Fitting a Minibinder to the Helices of V-type Proton ATPase Subunit G

A helical surface that mixes hydrocarbon with charge poses a double problem: a binder must cover the nonpolar side chains without stranding the charged ones away from water. The site considered here, on subunit G of the V-type proton ATPase from Pentapetalae, was of this kind, with leucine, valine and alanine set among lysine, arginine and glutamate. All structures and outcomes below were computed, and none was tested by experiment.

Target sequence: METNRHQRQKGGIQLLLAAEQESKQIVNAAKSAKLARLKQAKEELETEVAEYRAQMELEFQQKVTESNRDSGANAKRLEQETGEKIDRLKMEAGKILQDVNLILLKDVITVKV

Starting binder sequence: SKSKEEIIKKSVESMKSILDELEKSGKLSKSAVKELKEILDEAEKSNIPDVPEVLIIFAKIIIQIL

Predicted structure:
Amino acid sequence: METNRHQRQKGGIQLLLAAEQESKQIVNAAKSAKLARLKQAKEELETEVAEYRAQMELEFQQKVTESNRDSGANAKRLEQETGEKIDRLKMEAGKILQDVNLILLKDVITVKV
Amino acid sequence: SKSKEEIIKKSVESMKSILDELEKSGKLSKSAVKELKEILDEAEKSNIPDVPEVLIIFAKIIIQIL
Repeated sequence: METNRHQRQKGGIQLLLAAEQESKQIVNAAKSAKLARLKQAKEELETEVAEYRAQMELEFQQKVTESNRDSGANAKRLEQETGEKIDRLKMEAGKILQDVNLILLKDVITVKV
Repeated sequence: SKSKEEIIKKSVESMKSILDELEKSGKLSKSAVKELKEILDEAEKSNIPDVPEVLIIFAKIIIQIL
């Protein structure tokens, strides 16, 4: 038992295997279950956004069909406001992605070296 | 400029705000938003999965689909 701790200090492949395996097995099992939930949530999010896009396209086509003259200006204003909201949400998500990617990149460089 | 923990905390708050906007606009169901927020909350509480990993997956999906 104490020999395993000293083998970790001796370095090499055995240190990597012994220290990481014992600490990580419980954490990895819990992580695997949560990653499965995350993948399911990803699929649900993709489905919800795709359904929203299909509904918005249908509503846009209906408004164009019903309103060929005056409602053309109203439809254009609605389209512009929806586009601005979507652009803002994309920019906010992009900022999150950029900030978090930079944090992960710093962690890899710092820890690895 | 800001510490890693502060940036992650603000990113979680911003992601929750985005999810709320999607629910309010009718783009995501209330149950979908609730489940996604629970995943974020569990990650913050336990760091399993890591909060950055969750944020990246959610952000990529939102950018790609919207």

The 66-residue binder had three helices and met two stretches of the target, roughly Lys31 to Arg53 and Lys85 to Asp107. Each variant was compared with the parent, meaning the best design up to that point.

With E35T and P52A, the modelled interface improved. In the binder's second helix, Glu35 had sat near the like charge of target Glu44, which neutral Thr35 only grazed. In the third helix, Ala52 kept the proline's contact with target Leu104. Binder Asp50 gained a salt bridge to target Lys34, while binder Ile39 and Ile48 lost packing contacts. Relief of charge repulsion may have helped, although the replacements were not tested separately. Both were carried forward.

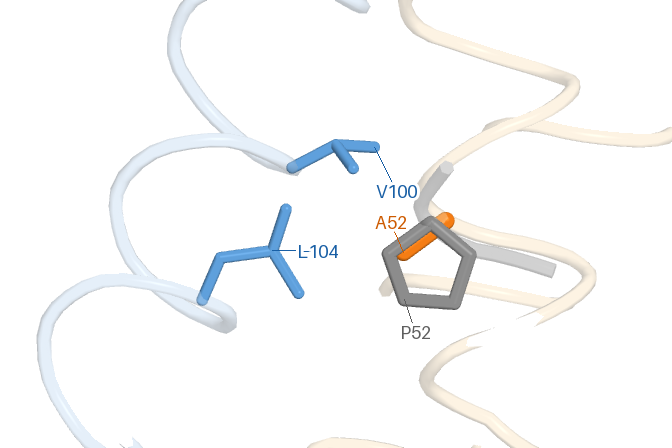
P52A beside target Val100 and Leu104, with the old side chain in gray, the new one in orange and the target's residues in blue. Here and below, any dashes link polar atoms that lie close in one sampled model; a bond that most other predictions lack is treated as absent in the text.

A variant combining A32L, L55I and I65L was a better predicted binder and became the parent. In the second helix, Ala32 had reached only target Glu48, whereas leucine also lay against target Glu44 and Leu45. In the third, Ile55 kept target Val100 but gave up Ile96, and Leu65 preserved the contacts with target Glu46 and Val49 and the backbone hydrogen bond to Arg53. The wider coverage by Leu32 was a plausible, though unisolated, source of the gain.

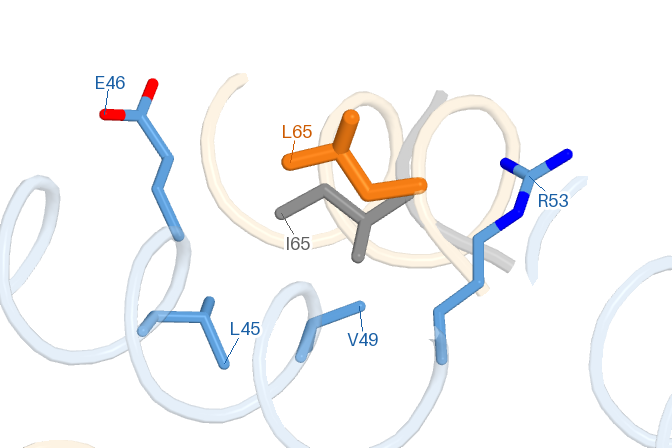
I65L with target Leu45, Glu46, Val49 and Arg53.

The single replacement A59G was predicted to stabilize the complex and was kept. Alanine in the third helix had rested on target Leu97, while glycine only brushed Ala93 and Leu97. Binder Lys60, Ile62 and Ile63 each lost a contact too. The contacts did not explain this gain, particularly as glycine usually weakens a helix.

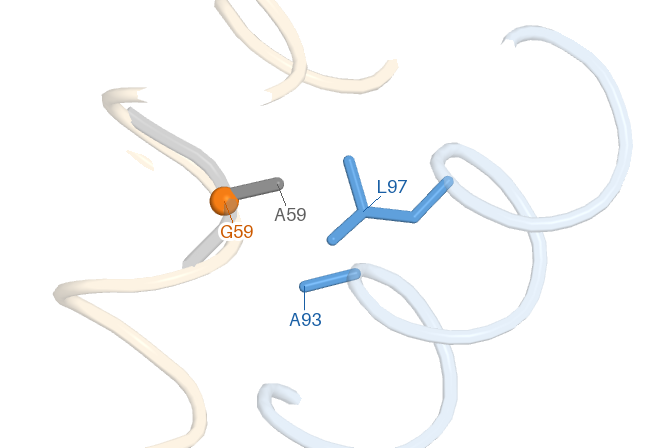
A59G with target Ala93 and Leu97.

Predicted affinity fell sharply with E38Y. Glu38, in the binder's second helix, had formed a salt bridge with target Arg37, a residue the tyrosine scarcely reached. The bridge from binder Glu42 to the same arginine disappeared as well. Because this replacement was made alone, it suggested that Arg37 was much better served by a carboxylate here than by a neutral ring.

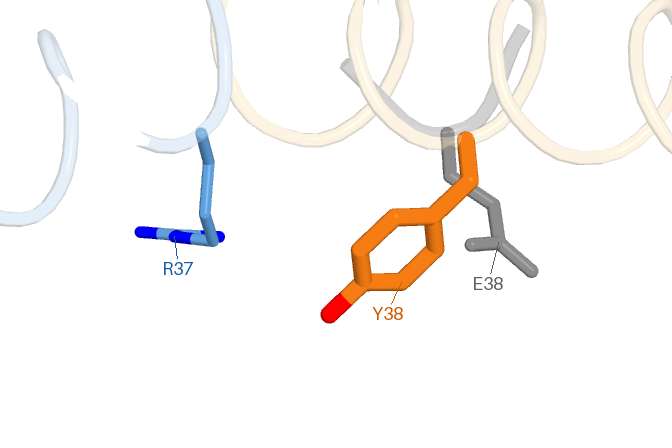
E38Y with target Arg37.

The modelled interface deteriorated when I39V, I55T and L65F were introduced together. The shorter Val39 retained target Arg37 but lost Leu38, as did binder Ile57. Polar Thr55 made only glancing contact where isoleucine had packed against target Val100, and Phe65 touched target Val49 where leucine had touched Glu46. Thinner coverage of the nonpolar surface may have been responsible, despite a new contact between binder Ile8 and target Val100.

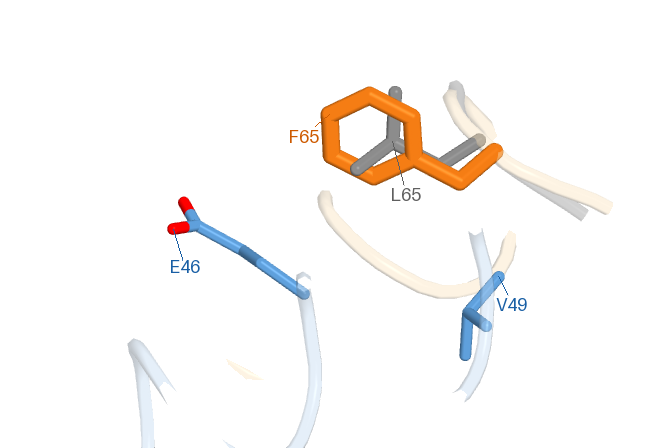
L65F with target Glu46 and Val49.

The pair D50A and I57S, both in the third helix, gave a poorer predicted binder. Ala50 had no lasting contact in place of the salt bridge to target Lys34. Ser57 still met target Lys42, now joined by binder Phe58, but lacked the isoleucine's reach to target Leu38. Either the lost charge pair or the lost hydrocarbon could have accounted for the decline.

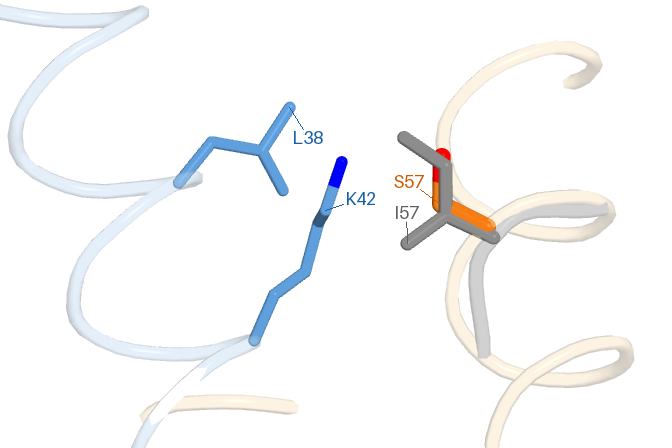
I57S with target Leu38 and Lys42.

Predicted affinity rose with K4P and I63M, and both passed into the parent. Pro4 kept the contact with target Ile103 but gave up the lysine's salt bridge to Asp107; it lay at the start of the first helix, where proline is readily accommodated. In the third helix, Ile63 had touched target Ala93 and Leu97, whereas flexible Met63 lay against Lys90 and Ala93. Binder Glu21 switched its salt bridge from target Arg88 to Lys85. Binder Ile56 and Ile62 gained contacts with target Asn101 and Leu45, respectively, while binder Ile18 and Leu22 left target Leu89. Neither replacement could be credited alone.

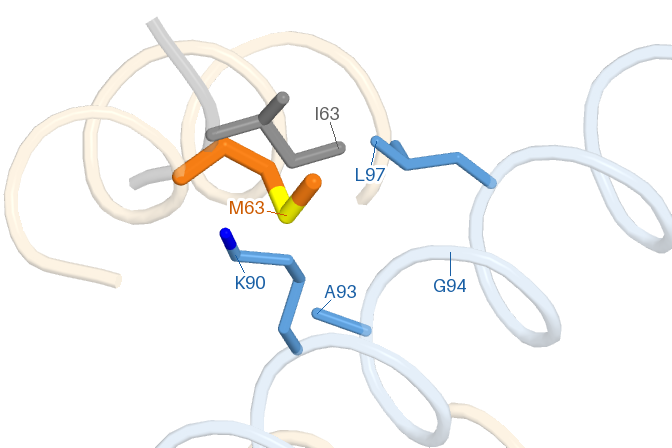
I63M with target Lys90, Ala93, Gly94 and Leu97.

The calculation strongly disfavored L28H, I39N and F58Y in combination. Leu28, in the loop after the first helix, had covered target Leu45, but histidine instead met target Tyr52, with a backbone hydrogen bond. Asn39 lost the isoleucine's packing against target Arg37 and Leu38, and Tyr58 exchanged target Leu38 and Leu45 for Ala41. Binder Ser29 lost its backbone hydrogen bond and binder Glu38 its salt bridge. Every replacement added polarity near the two target leucines, which probably suited them poorly.

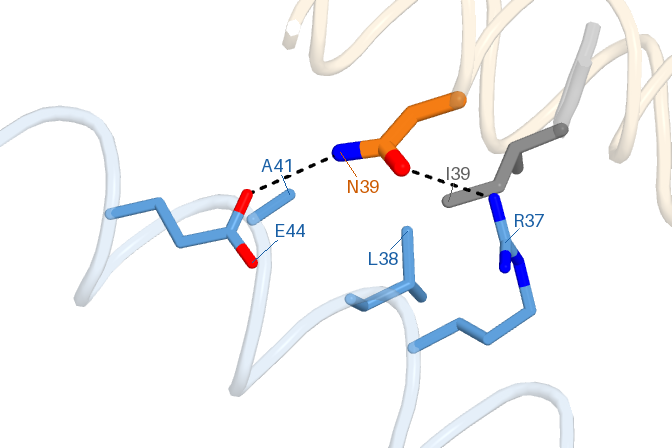
I39N with target Arg37, Leu38, Ala41 and Glu44.

Together, S29N and I62Y were predicted to destabilize the complex severely. In the parent, loop residue Ser29 had hydrogen-bonded to target Glu48 through both side chain and backbone, and Ile62 in the third helix had lain against target Leu45. The variant could not be placed reliably on the target, so its contacts were unknown. Either larger side chain might have disturbed a close fit.

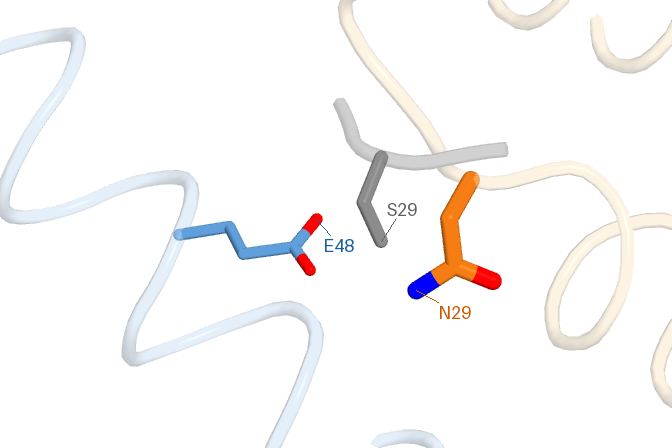
S29N with target Glu48.

A variant bearing L28A and M63F was a far poorer predicted binder. Leu28 had covered target Leu45 and Met63 had met target Lys90 and Ala93, but no dependable binding geometry emerged after the replacements. Alanine may have been too short, or the rigid phenyl ring too bulky. Both variants that removed Leu28 fared badly, although each carried other changes.

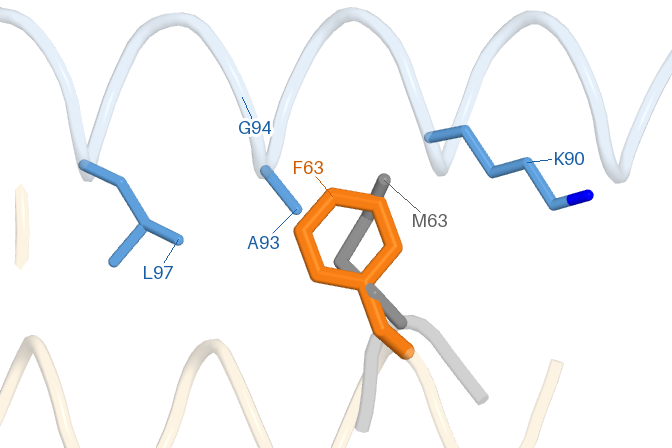
M63F with target Lys90, Ala93, Gly94 and Leu97.

E42D left predicted affinity essentially unchanged, and the parent was retained. The shorter aspartate in the second helix still formed a salt bridge with target Arg37, though binder Ile56 lost touch with target Leu104. With the charge preserved, a methylene group was apparently dispensable here.

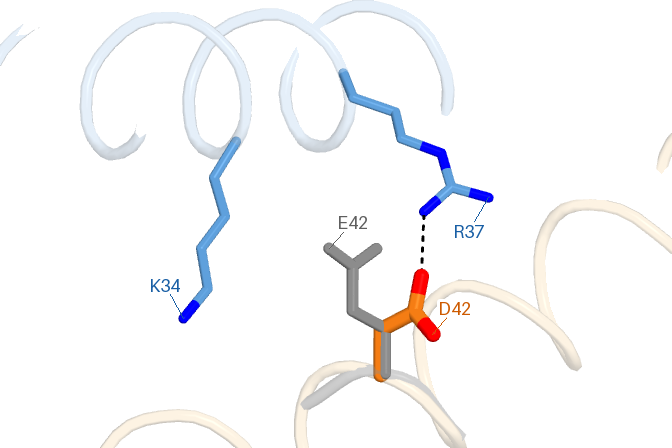
E42D with target Lys34 and Arg37.

The calculation was largely indifferent to I48L, A52G and K60R, which were not adopted. Leu48 acquired a contact with target Lys31, where isoleucine had only skimmed Ile103, and binder Pro49 reached target Leu38. Gly52 lost most of the alanine's contact with target Leu104, which binder Ile56 also left. Arg60, like the lysine, stayed at the fringe of target Leu97. These changes may have been individually minor or may have cancelled.

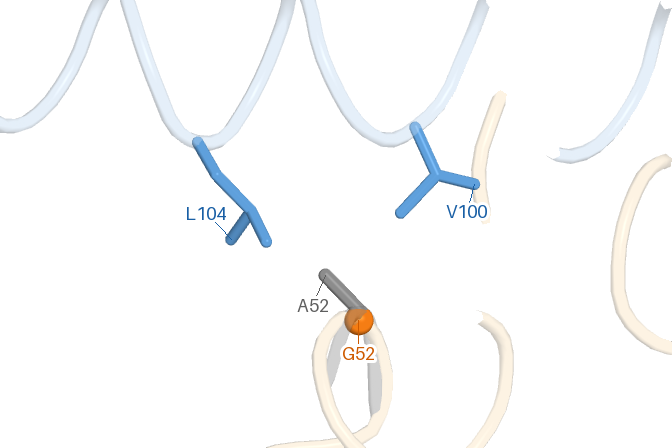
A52G with target Val100 and Leu104.

With M63G alone, the modelled interface deteriorated greatly. Glycine made no persistent contact with the target, leaving Lys90 and Ala93 without the methionine's cover. Isoleucine and methionine had both served here, so the position seemed to need a substantial nonpolar side chain. A further glycine one turn from binder Gly59 may also have loosened the helix.

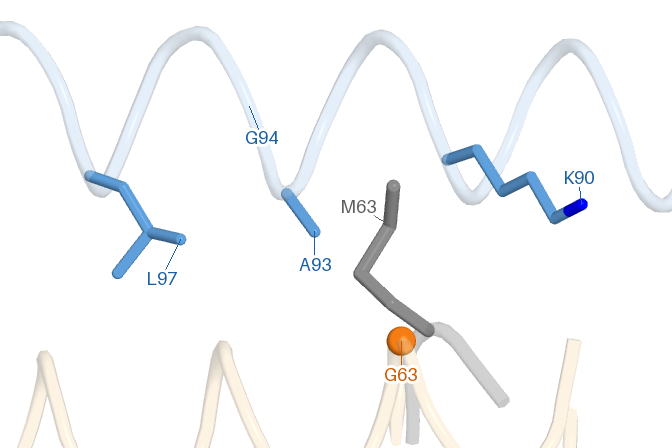
M63G with target Lys90, Ala93, Gly94 and Leu97.

E38A with I61R was heavily disfavored by the calculation. Glu38 had paired with target Arg37, and Ile61 in the third helix had spanned target Leu45, Glu46 and Val49. The variant's position on the target was too uncertain to assign contacts. It removed the carboxylate implicated by E38Y and put a charge at a largely nonpolar contact, either of which could have been costly.

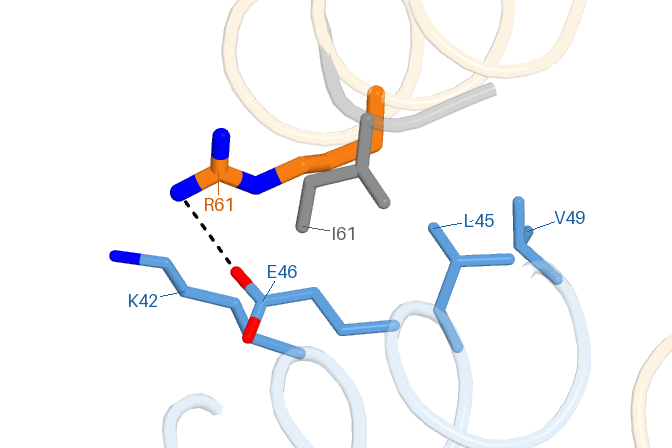
I61R with target Lys42, Leu45, Glu46 and Val49.

Introducing E53Q and K60V gave about the same predicted affinity, so the parent stood. Both positions lay at the margin of the interface in the third helix. Gln53 lost the glutamate's faint contact with target Leu104, and Val60 approached target Leu97 no more firmly than lysine had. Binder Ile56 again left target Leu104. Neither charge appeared to contribute much.

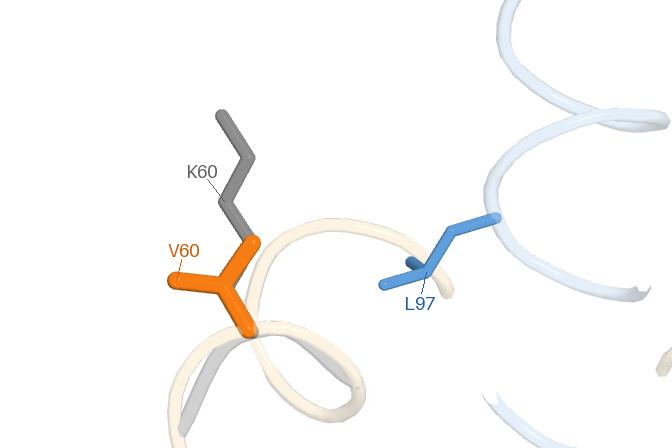
K60V with target Leu97.

I18P was predicted to destabilize the complex markedly. Ile18 had rested against target Glu92 and Ala93, and the proline variant yielded no trustworthy model of the complex. Unlike binder position 4, this site lay well inside the first helix, where proline cannot donate the usual backbone hydrogen bond. Helix distortion probably compounded the loss of packing.

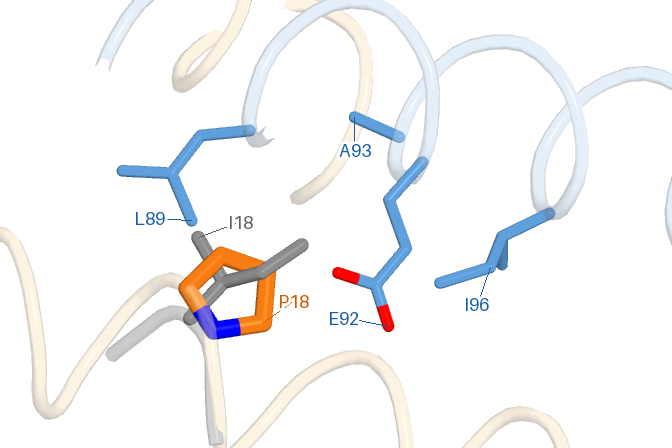
I18P with target Leu89, Glu92, Ala93 and Ile96.

Predicted affinity dropped steeply for G26D, A52F and I56L together, and the binding arrangement became uncertain. In the parent, loop residue Gly26 had just brushed target Tyr52, Ala52 had touched target Leu104, and Ile56 had spanned target Leu97, Val100, Asn101 and Leu104. Phenylalanine may have crowded a site that had accepted proline, alanine and glycine, but a strained loop or the changed branching at position 56 was also possible.

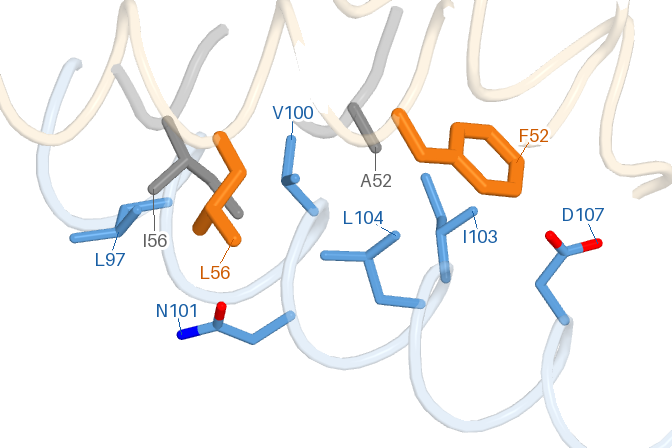
I56L and A52F with target Leu97, Val100, Asn101, Ile103, Leu104 and Asp107.

The best design overall was the parent established by K4P and I63M, which also carried A32L, E35T, P52A, L55I, A59G and I65L. It was a far better predicted binder than the starting design, and its interface was modelled with confidence.

Final binder sequence: SKSPEEIIKKSVESMKSILDELEKSGKLSKSLVKTLKEILDEAEKSNIPDVAEVIIIFGKIIMQLL

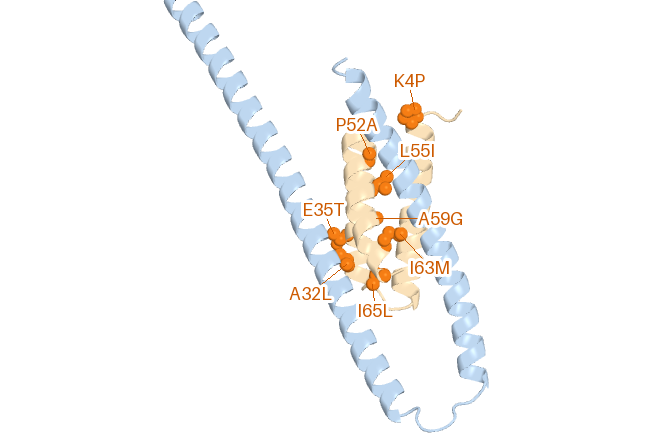
The whole final complex, with the target in pale blue, the binder in pale orange and the side chains that differ from the start as orange spheres.

The predictions favored broad nonpolar coverage of both target stretches. Binder Leu28, Leu32, Leu36, Ile39, Val54, Phe58, Ile61, Ile62 and Leu65 covered the surface formed by target Leu38, Leu45 and Val49. Binder Ile7, Ile8, Ile18, Ile55, Ile56, Met63 and Leu66 lined the stretch from target Leu89 to Leu104. Among the polar contacts, the favored design kept acidic side chains at binder positions 38 and 42 facing target Arg37, and Ser29 hydrogen-bonded to target Glu48. It had a neutral residue at position 35 beside target Glu44 and small ones at 52 and 59, while positions 53 and 60 tolerated change.

The clearest things to avoid, each disfavored by the calculation on its own, were tyrosine in place of binder Glu38, glycine in place of Met63 and proline in place of Ile18. With less certainty, since the replacements came in groups, the predictions also weighed against shortening or adding polarity to the side chains over the target's leucines and valines, and against new aromatic rings at binder positions 52, 62 and 63.